The target is an integrative conjugative element protein of the RAQPRD family from Shewanella: MKITKLFAIGLLLVSSATQAADATRERMGLEVMRTQVSKLLEQAQTIKMHSDSNAKVQFNYSIVERQLKQLESDIDAYLNAPLTPRPVPVF

The starting design is an 80-residue minibinder: SEAAREQRRNQAKLLAGAREMVSLVRSGKDTEASVKAVVRRMVSIARDAGSETLMSIVKDFAEFNKGNPLISSIFARELA

The site is a helical surface. Binder helix 1 runs along the target from Ala20 to Thr35, while helix 3 covers the target's Met28 and Val32 and pairs with its Arg25. All structures and binding effects described here are computed rather than measured.

## Mutant 1: Leu14Phe + Leu15Asp + Arg26Gln

In helix 1, Leu14 grazes target Met28, Leu15 rests on Arg27 and Met28, and Arg26 touches Thr35 and forms a salt bridge with Glu72. Taken together, the swaps appear to disfavor predicted binding strongly. No reliable complex emerges. Burying aspartate's charge could be costly, though the effects cannot be separated.

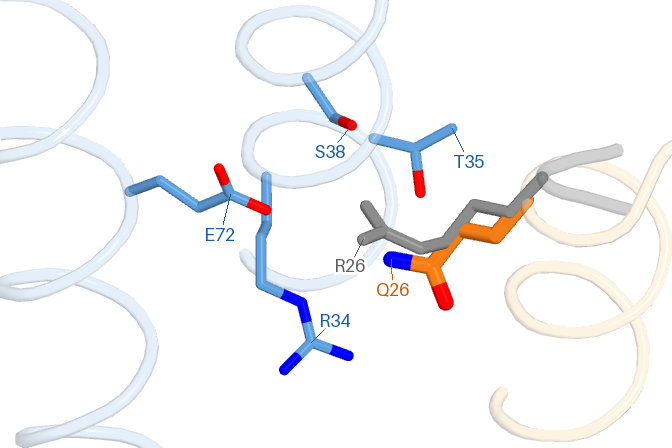
Arg26Gln, overlaid on the earlier pose near target Arg34, Thr35, Ser38 and Glu72, with the old side chain gray, the new one orange and target residues blue. Each close-up shows one of several predicted models, with close polar atoms joined by dashes; the discussion ignores those that don't recur across predictions.

## Mutant 2: Gln7Tyr

Gln7, early in helix 1, has no stable target contact. The predicted result for binding is a loss relative to the working design. Tyrosine only brushes target Ala21, while binder Gln11 loses its hydrogen bond to Thr24 and Leu15 leaves Met28. The ring may disturb more than it adds.

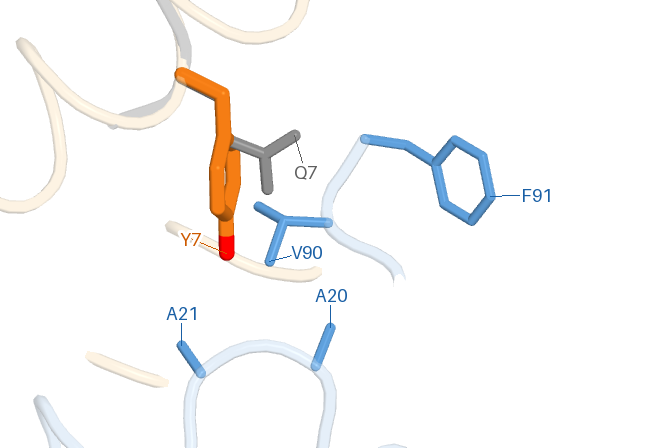
Gln7Tyr near target Ala20, Ala21, Val90 and Phe91, with the old binder overlaid on the new pose.

## Mutant 3: Asn65Ile

Asn65, in helix 3, lightly touches target Val32. Per the model, Asn65Ile probably impairs recognition. Isoleucine does pack against Val32, so the contacts leave the loss unexplained.

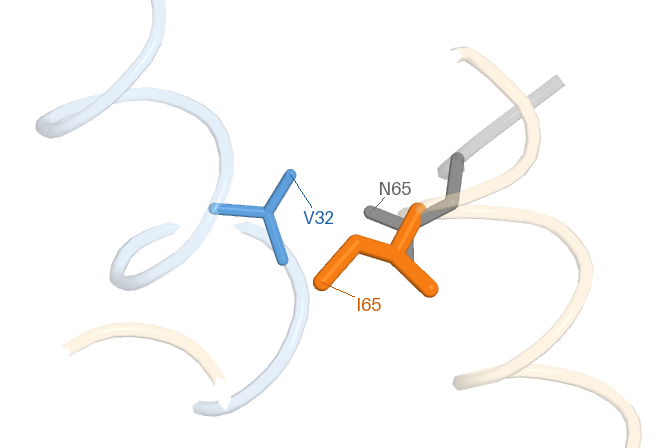
Asn65Ile beside target Val32.

## Mutant 4: Gln11Met

Gln11, in helix 1, lies on target Ala20 and Ala21 and hydrogen-bonds to Thr24. Relative to the working design, Gln11Met makes a better predicted binder and is carried forward. Methionine keeps both alanine contacts, and binder Arg8 gains a hydrogen bond to target Ser16. A nonpolar chain probably suits these methyl groups better than an amide, which must shed water to bind.

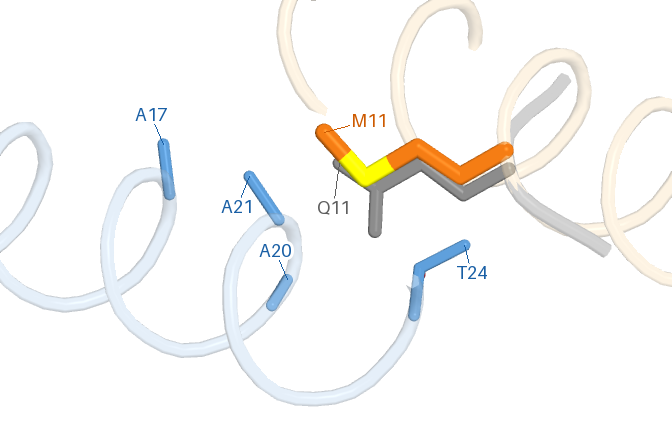
Gln11Met among target Ala17, Ala20, Ala21 and Thr24.

## Mutant 5: Leu14Thr + Asp60His

Leu14 skims target Met28, and Asp60, in helix 3, forms a salt bridge with target Arg25. We'd expect this mutant to bind far more weakly than the working design. The model cannot place it with confidence. Losing the negative charge opposite Arg25 is a plausible cause, but threonine, a poor helix former, may contribute.

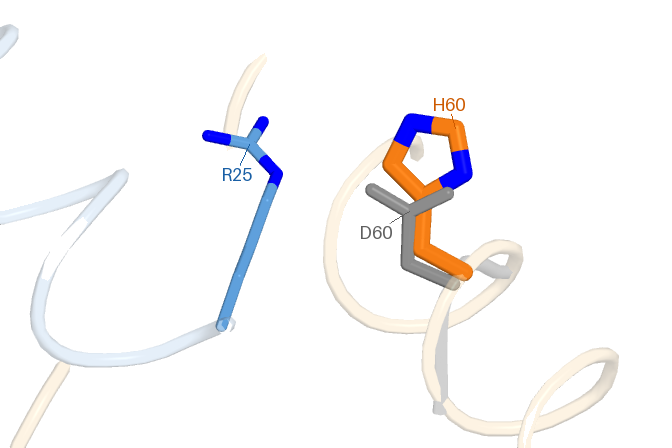
Asp60His, overlaid on the earlier pose beside target Arg25.

## Mutant 6: Ala3Glu + Arg8Ala + Phe61Tyr

Ala3 has no lasting target contact, Arg8 bonds to target Ser16, and Phe61, in helix 3, covers Met28 and Val32. Given these swaps, predicted binding drops. Neither Glu3 nor Ala8 engages the target. Tyr61 keeps both partners, but binder Val22 leaves target Val32, and Val25 replaces Arg26 against target Thr35. The added hydroxyl may fit this nonpolar patch poorly.

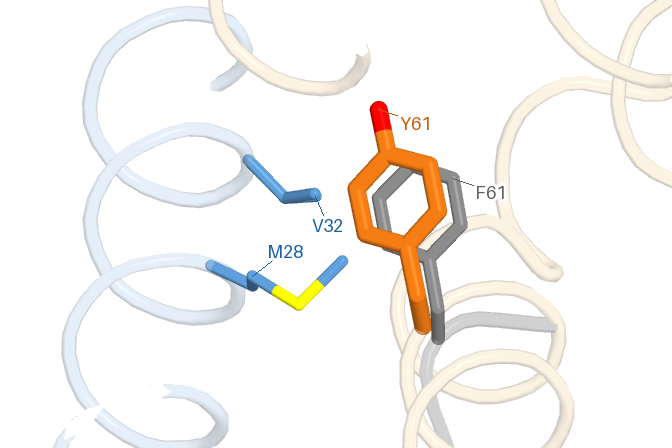
Phe61Tyr against target Met28 and Val32.

## Mutant 7: Arg19His + Arg26Tyr

Arg19, in helix 1, forms a salt bridge with target Glu31, while Arg26 touches Thr35 near the like-charged Arg34. Together, the swaps appear to disfavor binding in the model. His19 offers Glu31 only a hydrogen bond, and Tyr26 packs against target Ser38. Relieving the repulsion may not repay the lost ion pair.

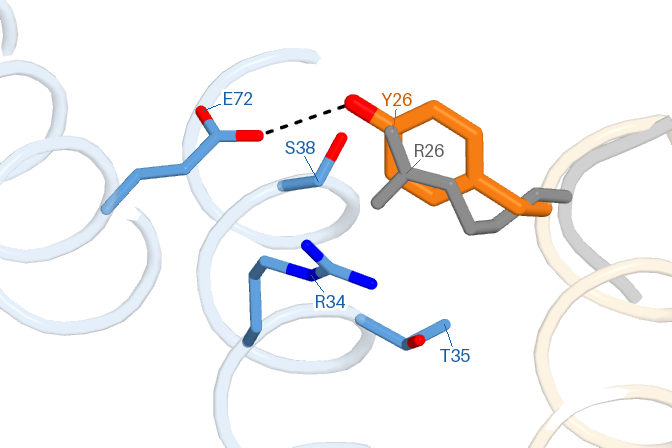
Arg26Tyr near target Arg34, Thr35, Ser38 and Glu72.

## Mutant 8: Arg26Ile + Met42Tyr

Arg26 rests on target Thr35, and Met42, in helix 2, just reaches Met28. The computed result is a large loss of binding relative to the working design. No dependable pose is found. A ring at position 42 might crowd the binder's core, or isoleucine might suit the polar surroundings of position 26 poorly.

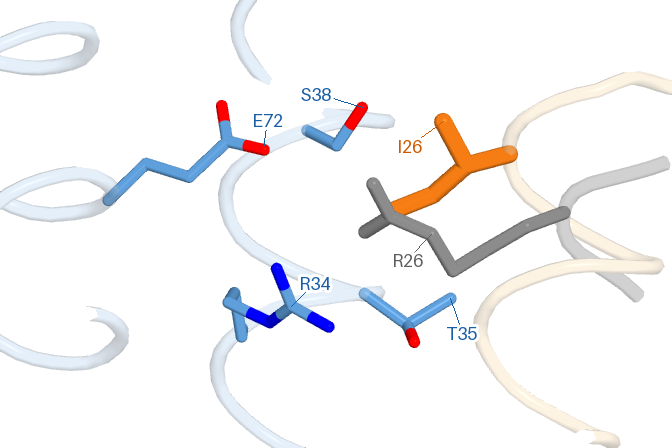
Arg26Ile near target Arg34, Thr35, Ser38 and Glu72.

## Mutant 9: Arg26Ser + Phe61Tyr

Arg26 contacts target Thr35, and Phe61 sits on Met28 and Val32. Per the model, the pair probably impairs recognition. Serine makes no steady contact, and Tyr61 retains its partners. As in mutant 6, binder Val25 gains target Thr35 and Val22 loses Val32, hinting at a slight shift in packing.

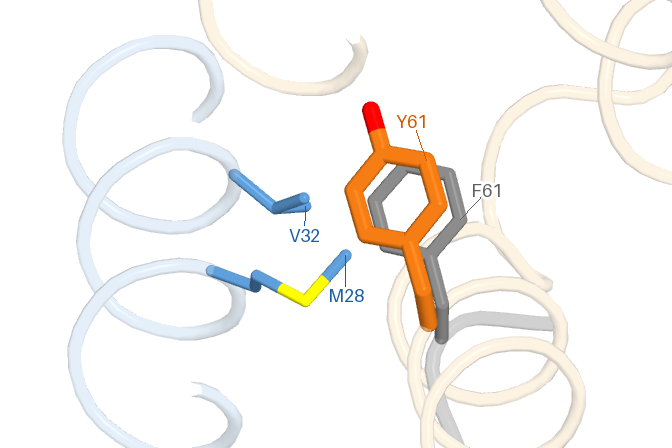
Phe61Tyr beside target Met28 and Val32.

## Mutant 10: Arg26Ser + Phe64Asn

Arg26 meets target Thr35, while Phe64, in helix 3, spans Met28, Gly29 and Val32. These swaps make a poorer predicted binder than the working design. Ser26 hardly reaches Thr35, and Asn64 keeps only Val32. Glycine leaves room for a flat ring, which a small amide probably cannot replace.

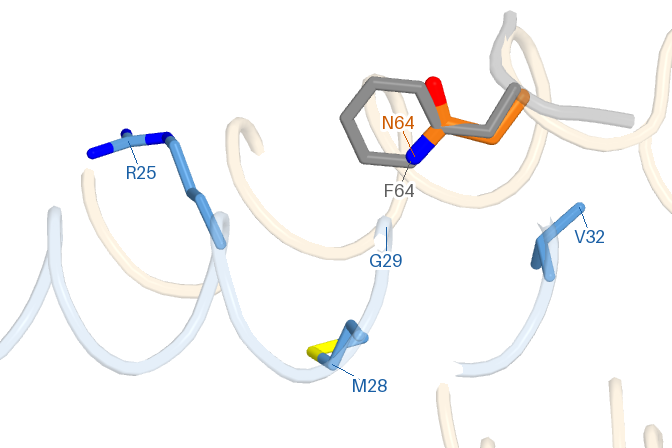
Phe64Asn near target Arg25, Met28, Gly29 and Val32.

## Mutant 11: Arg19Tyr + Ser56Asp + Phe61Ile

Arg19 pairs with target Glu31, Ser56 in helix 3 hydrogen-bonds to Arg25, and Phe61 covers Met28 and Val32. We'd expect much weaker binding than the working design's. The pose becomes uncertain. Removing a salt bridge and a central ring together may outweigh any attraction between Asp56 and target Arg25.

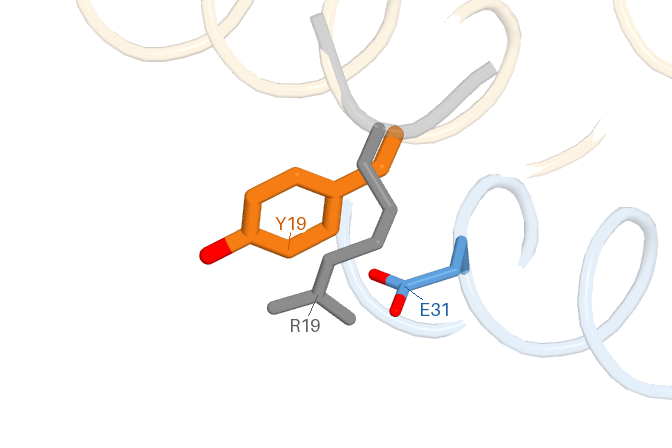
Arg19Tyr, overlaid on the earlier pose beside target Glu31.

## Mutant 12: Met11Phe + Leu15Ile + Val25Ser

Along helix 1, Met11 lies on target Ala20 and Ala21, Leu15 lies on Arg27 and Met28, and Val25 brushes Thr35 and Lys39. With these swaps, modelled binding drops. Phe11 adds target Thr24, Ile15 trades both partners for Thr24, and Ser25 stays marginal. Binder Arg8 and Arg26 also lose contacts, so the altered shapes may reseat the helix.

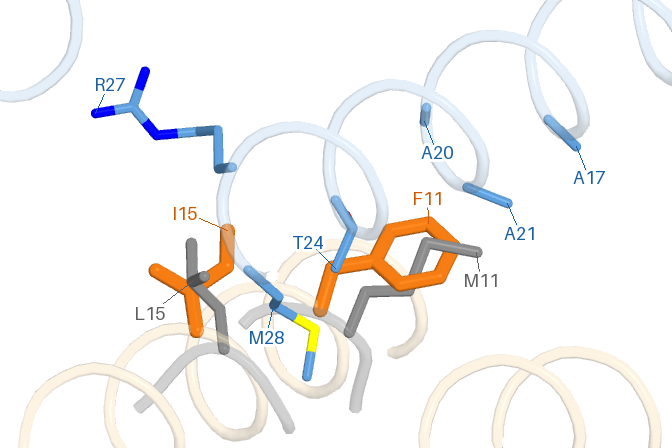
Met11Phe and Leu15Ile near target Ala17, Ala20, Ala21, Thr24, Arg27 and Met28.

## Mutant 13: Gln7Tyr

Gln7 still lacks a stable partner, but the working design now carries Met11. Taken on its own, Gln7Tyr appears binding-neutral in the prediction and is not kept. Tyrosine packs against target Ala17 and hydrogen-bonds to its backbone, perhaps offsetting the loss of binder Arg8's bond to Ser16. Comparison with mutant 2 suggests that the swap's effect depends on position 11.

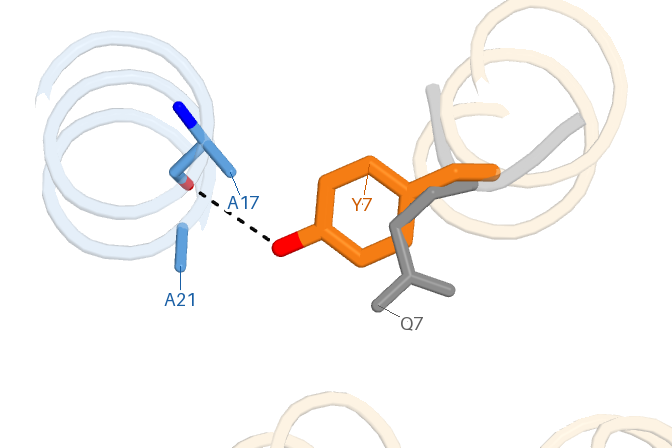
Gln7Tyr beside target Ala17 and Ala21.

## Mutant 14: Ile57Thr + Asn65Glu

In helix 3, Ile57 fits against target Ala21, Arg25 and Met28, and Asn65 grazes Val32. The predicted outcome is a loss of binding against the working design. Thr57 gains a hydrogen bond to Arg25 but gives up Ala21, while Glu65 packs on Val32. Both add polarity beside nonpolar surface, a likely cost.

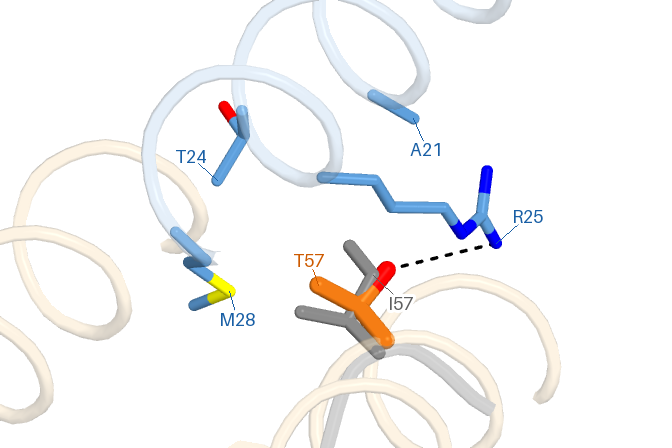
Ile57Thr among target Ala21, Thr24, Arg25 and Met28.

## Mutant 15: Arg26Tyr + Met42Gln

Arg26 touches target Thr35 near Arg34, and Met42 skims Met28. Per the model, the pair probably impairs recognition severely. Yet Tyr26 hydrogen-bonds to target Arg34 and Glu72 and packs against Arg34 and Ser38, while Gln42 still skims Met28. Binder Arg8 loses its bond, but the contacts do not explain so large a loss. Glutamine might unsettle the binder's core.

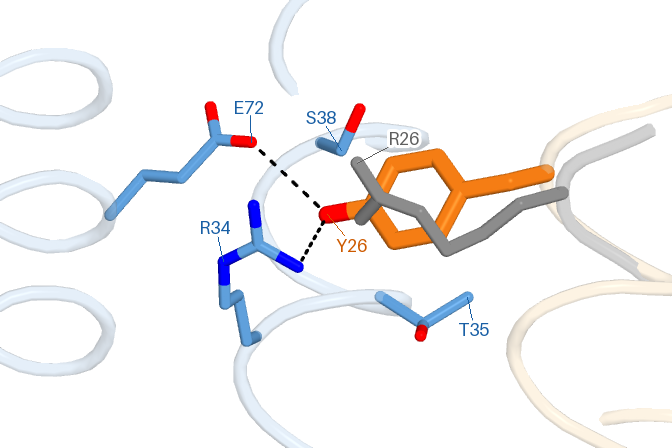
Arg26Tyr among target Arg34, Thr35, Ser38 and Glu72.

## Mutant 16: Arg8Asn

Arg8, in helix 1, hydrogen-bonds to target Ser16. Arg8Asn gives a predicted binder equivalent to the working design and is not adopted. Asparagine only brushes target Ala20, and binder Val25 gains Thr35. The Ser16 bond seems dispensable.

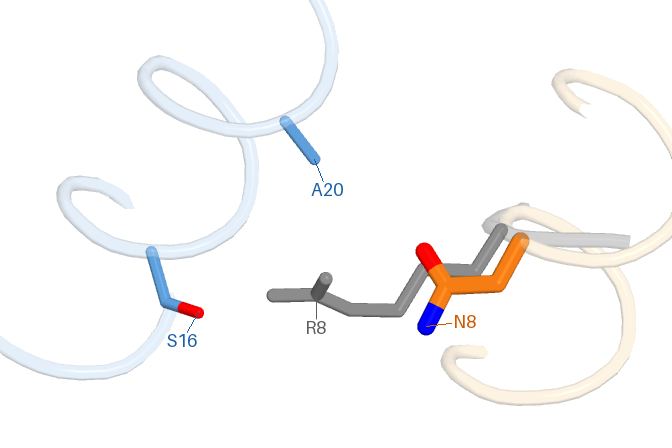
Arg8Asn near target Ser16 and Ala20.

## Mutant 17: Gln7Tyr + Arg8Asn + Met11Leu

Gln7 has no steady partner, Arg8 bonds to target Ser16, and Met11 covers Ala20 and Ala21. We'd expect stronger binding than the working design's, and all three swaps are carried forward. Tyr7 packs on target Ala17 and bonds to its backbone, Asn8 grazes Ala20, and Leu11 lies on Ala20 and Thr24. The first two swaps were neutral singly, so the gain may come from leucine's fit or from the combination.

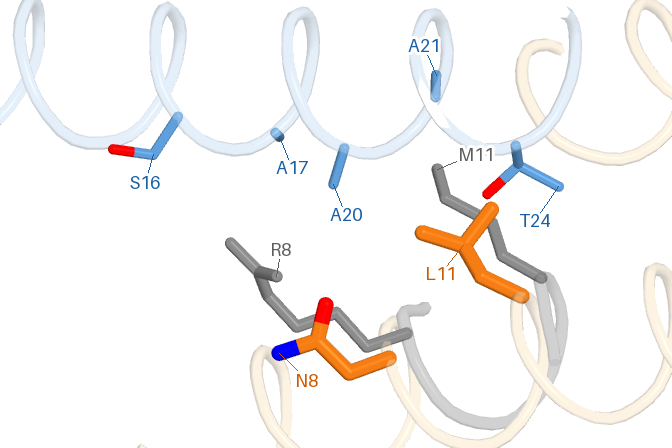
Met11Leu and Arg8Asn near target Ser16, Ala17, Ala20, Ala21 and Thr24.

## Mutant 18: Leu14Tyr + Val22Gly

In helix 1, Leu14 just reaches target Met28, and Val22 packs against Glu31 and Val32. Given both swaps, predicted binding rises, and they are kept. Tyr14 packs on Met28, while Gly22 merely brushes Thr35. Binder Leu15 gains target Thr24, and the target's C-terminal loop engages, with Val88 against binder Asn8 and Phe91 bonding backbone to backbone with binder Ser1. Adding bulk at one point and removing it at another may seat the helix better, though neither swap was tested alone.

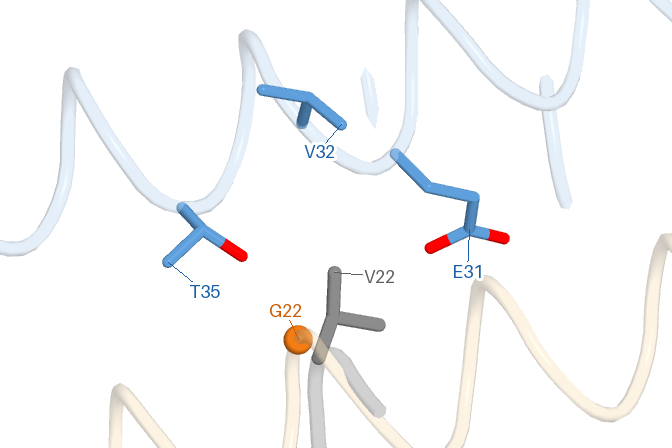
Val22Gly near target Glu31, Val32 and Thr35.

## The final design

Mutant 18 is the best design, with a confidently modelled interface and far better predicted binding than the start. It carries Gln7Tyr + Arg8Asn + Gln11Leu + Leu14Tyr + Val22Gly.

Its sequence is: SEAAREYNRNLAKYLAGAREMGSLVRSGKDTEASVKAVVRRMVSIARDAGSETLMSIVKDFAEFNKGNPLISSIFARELA

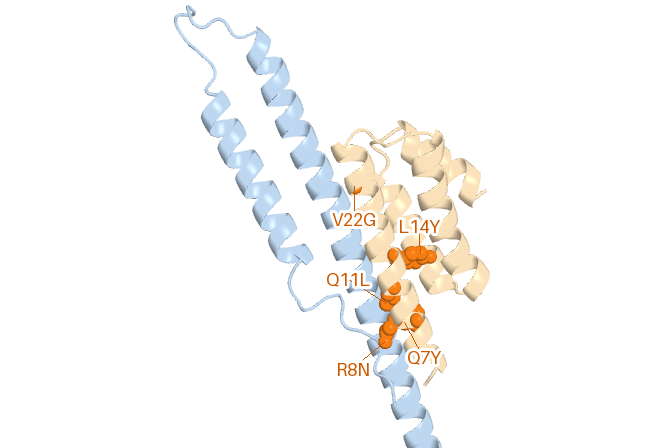
The final complex, with the target pale blue, the binder pale orange and side chains that differ from the start as orange spheres.

The predictions favor nonpolar cover for target Met28 and Val32, supplied by binder Ile57, Phe61 and Phe64 and joined by Tyr14 and Ala18. Position 11 favors methionine or leucine against target Ala20, with Leu15 nearby on Thr24 and Arg27. Around this patch, the best design retains complementary polar groups: Asp60 and Ser56 for target Arg25, and Arg19 for target Glu31. Its Tyr7 and Asn8 reach target Ala17 and the C-terminal loop, and position 22 accepts glycine alongside Tyr14.

The predictions argue against isoleucine at binder position 65 and, less directly, against breaking the salt bridges or making the central patch more polar. Every mutant replacing binder Arg26 or Met42 also fares worse, though always with other swaps present. Both are best left in place, even with Arg26 close to the target's like-charged Arg34.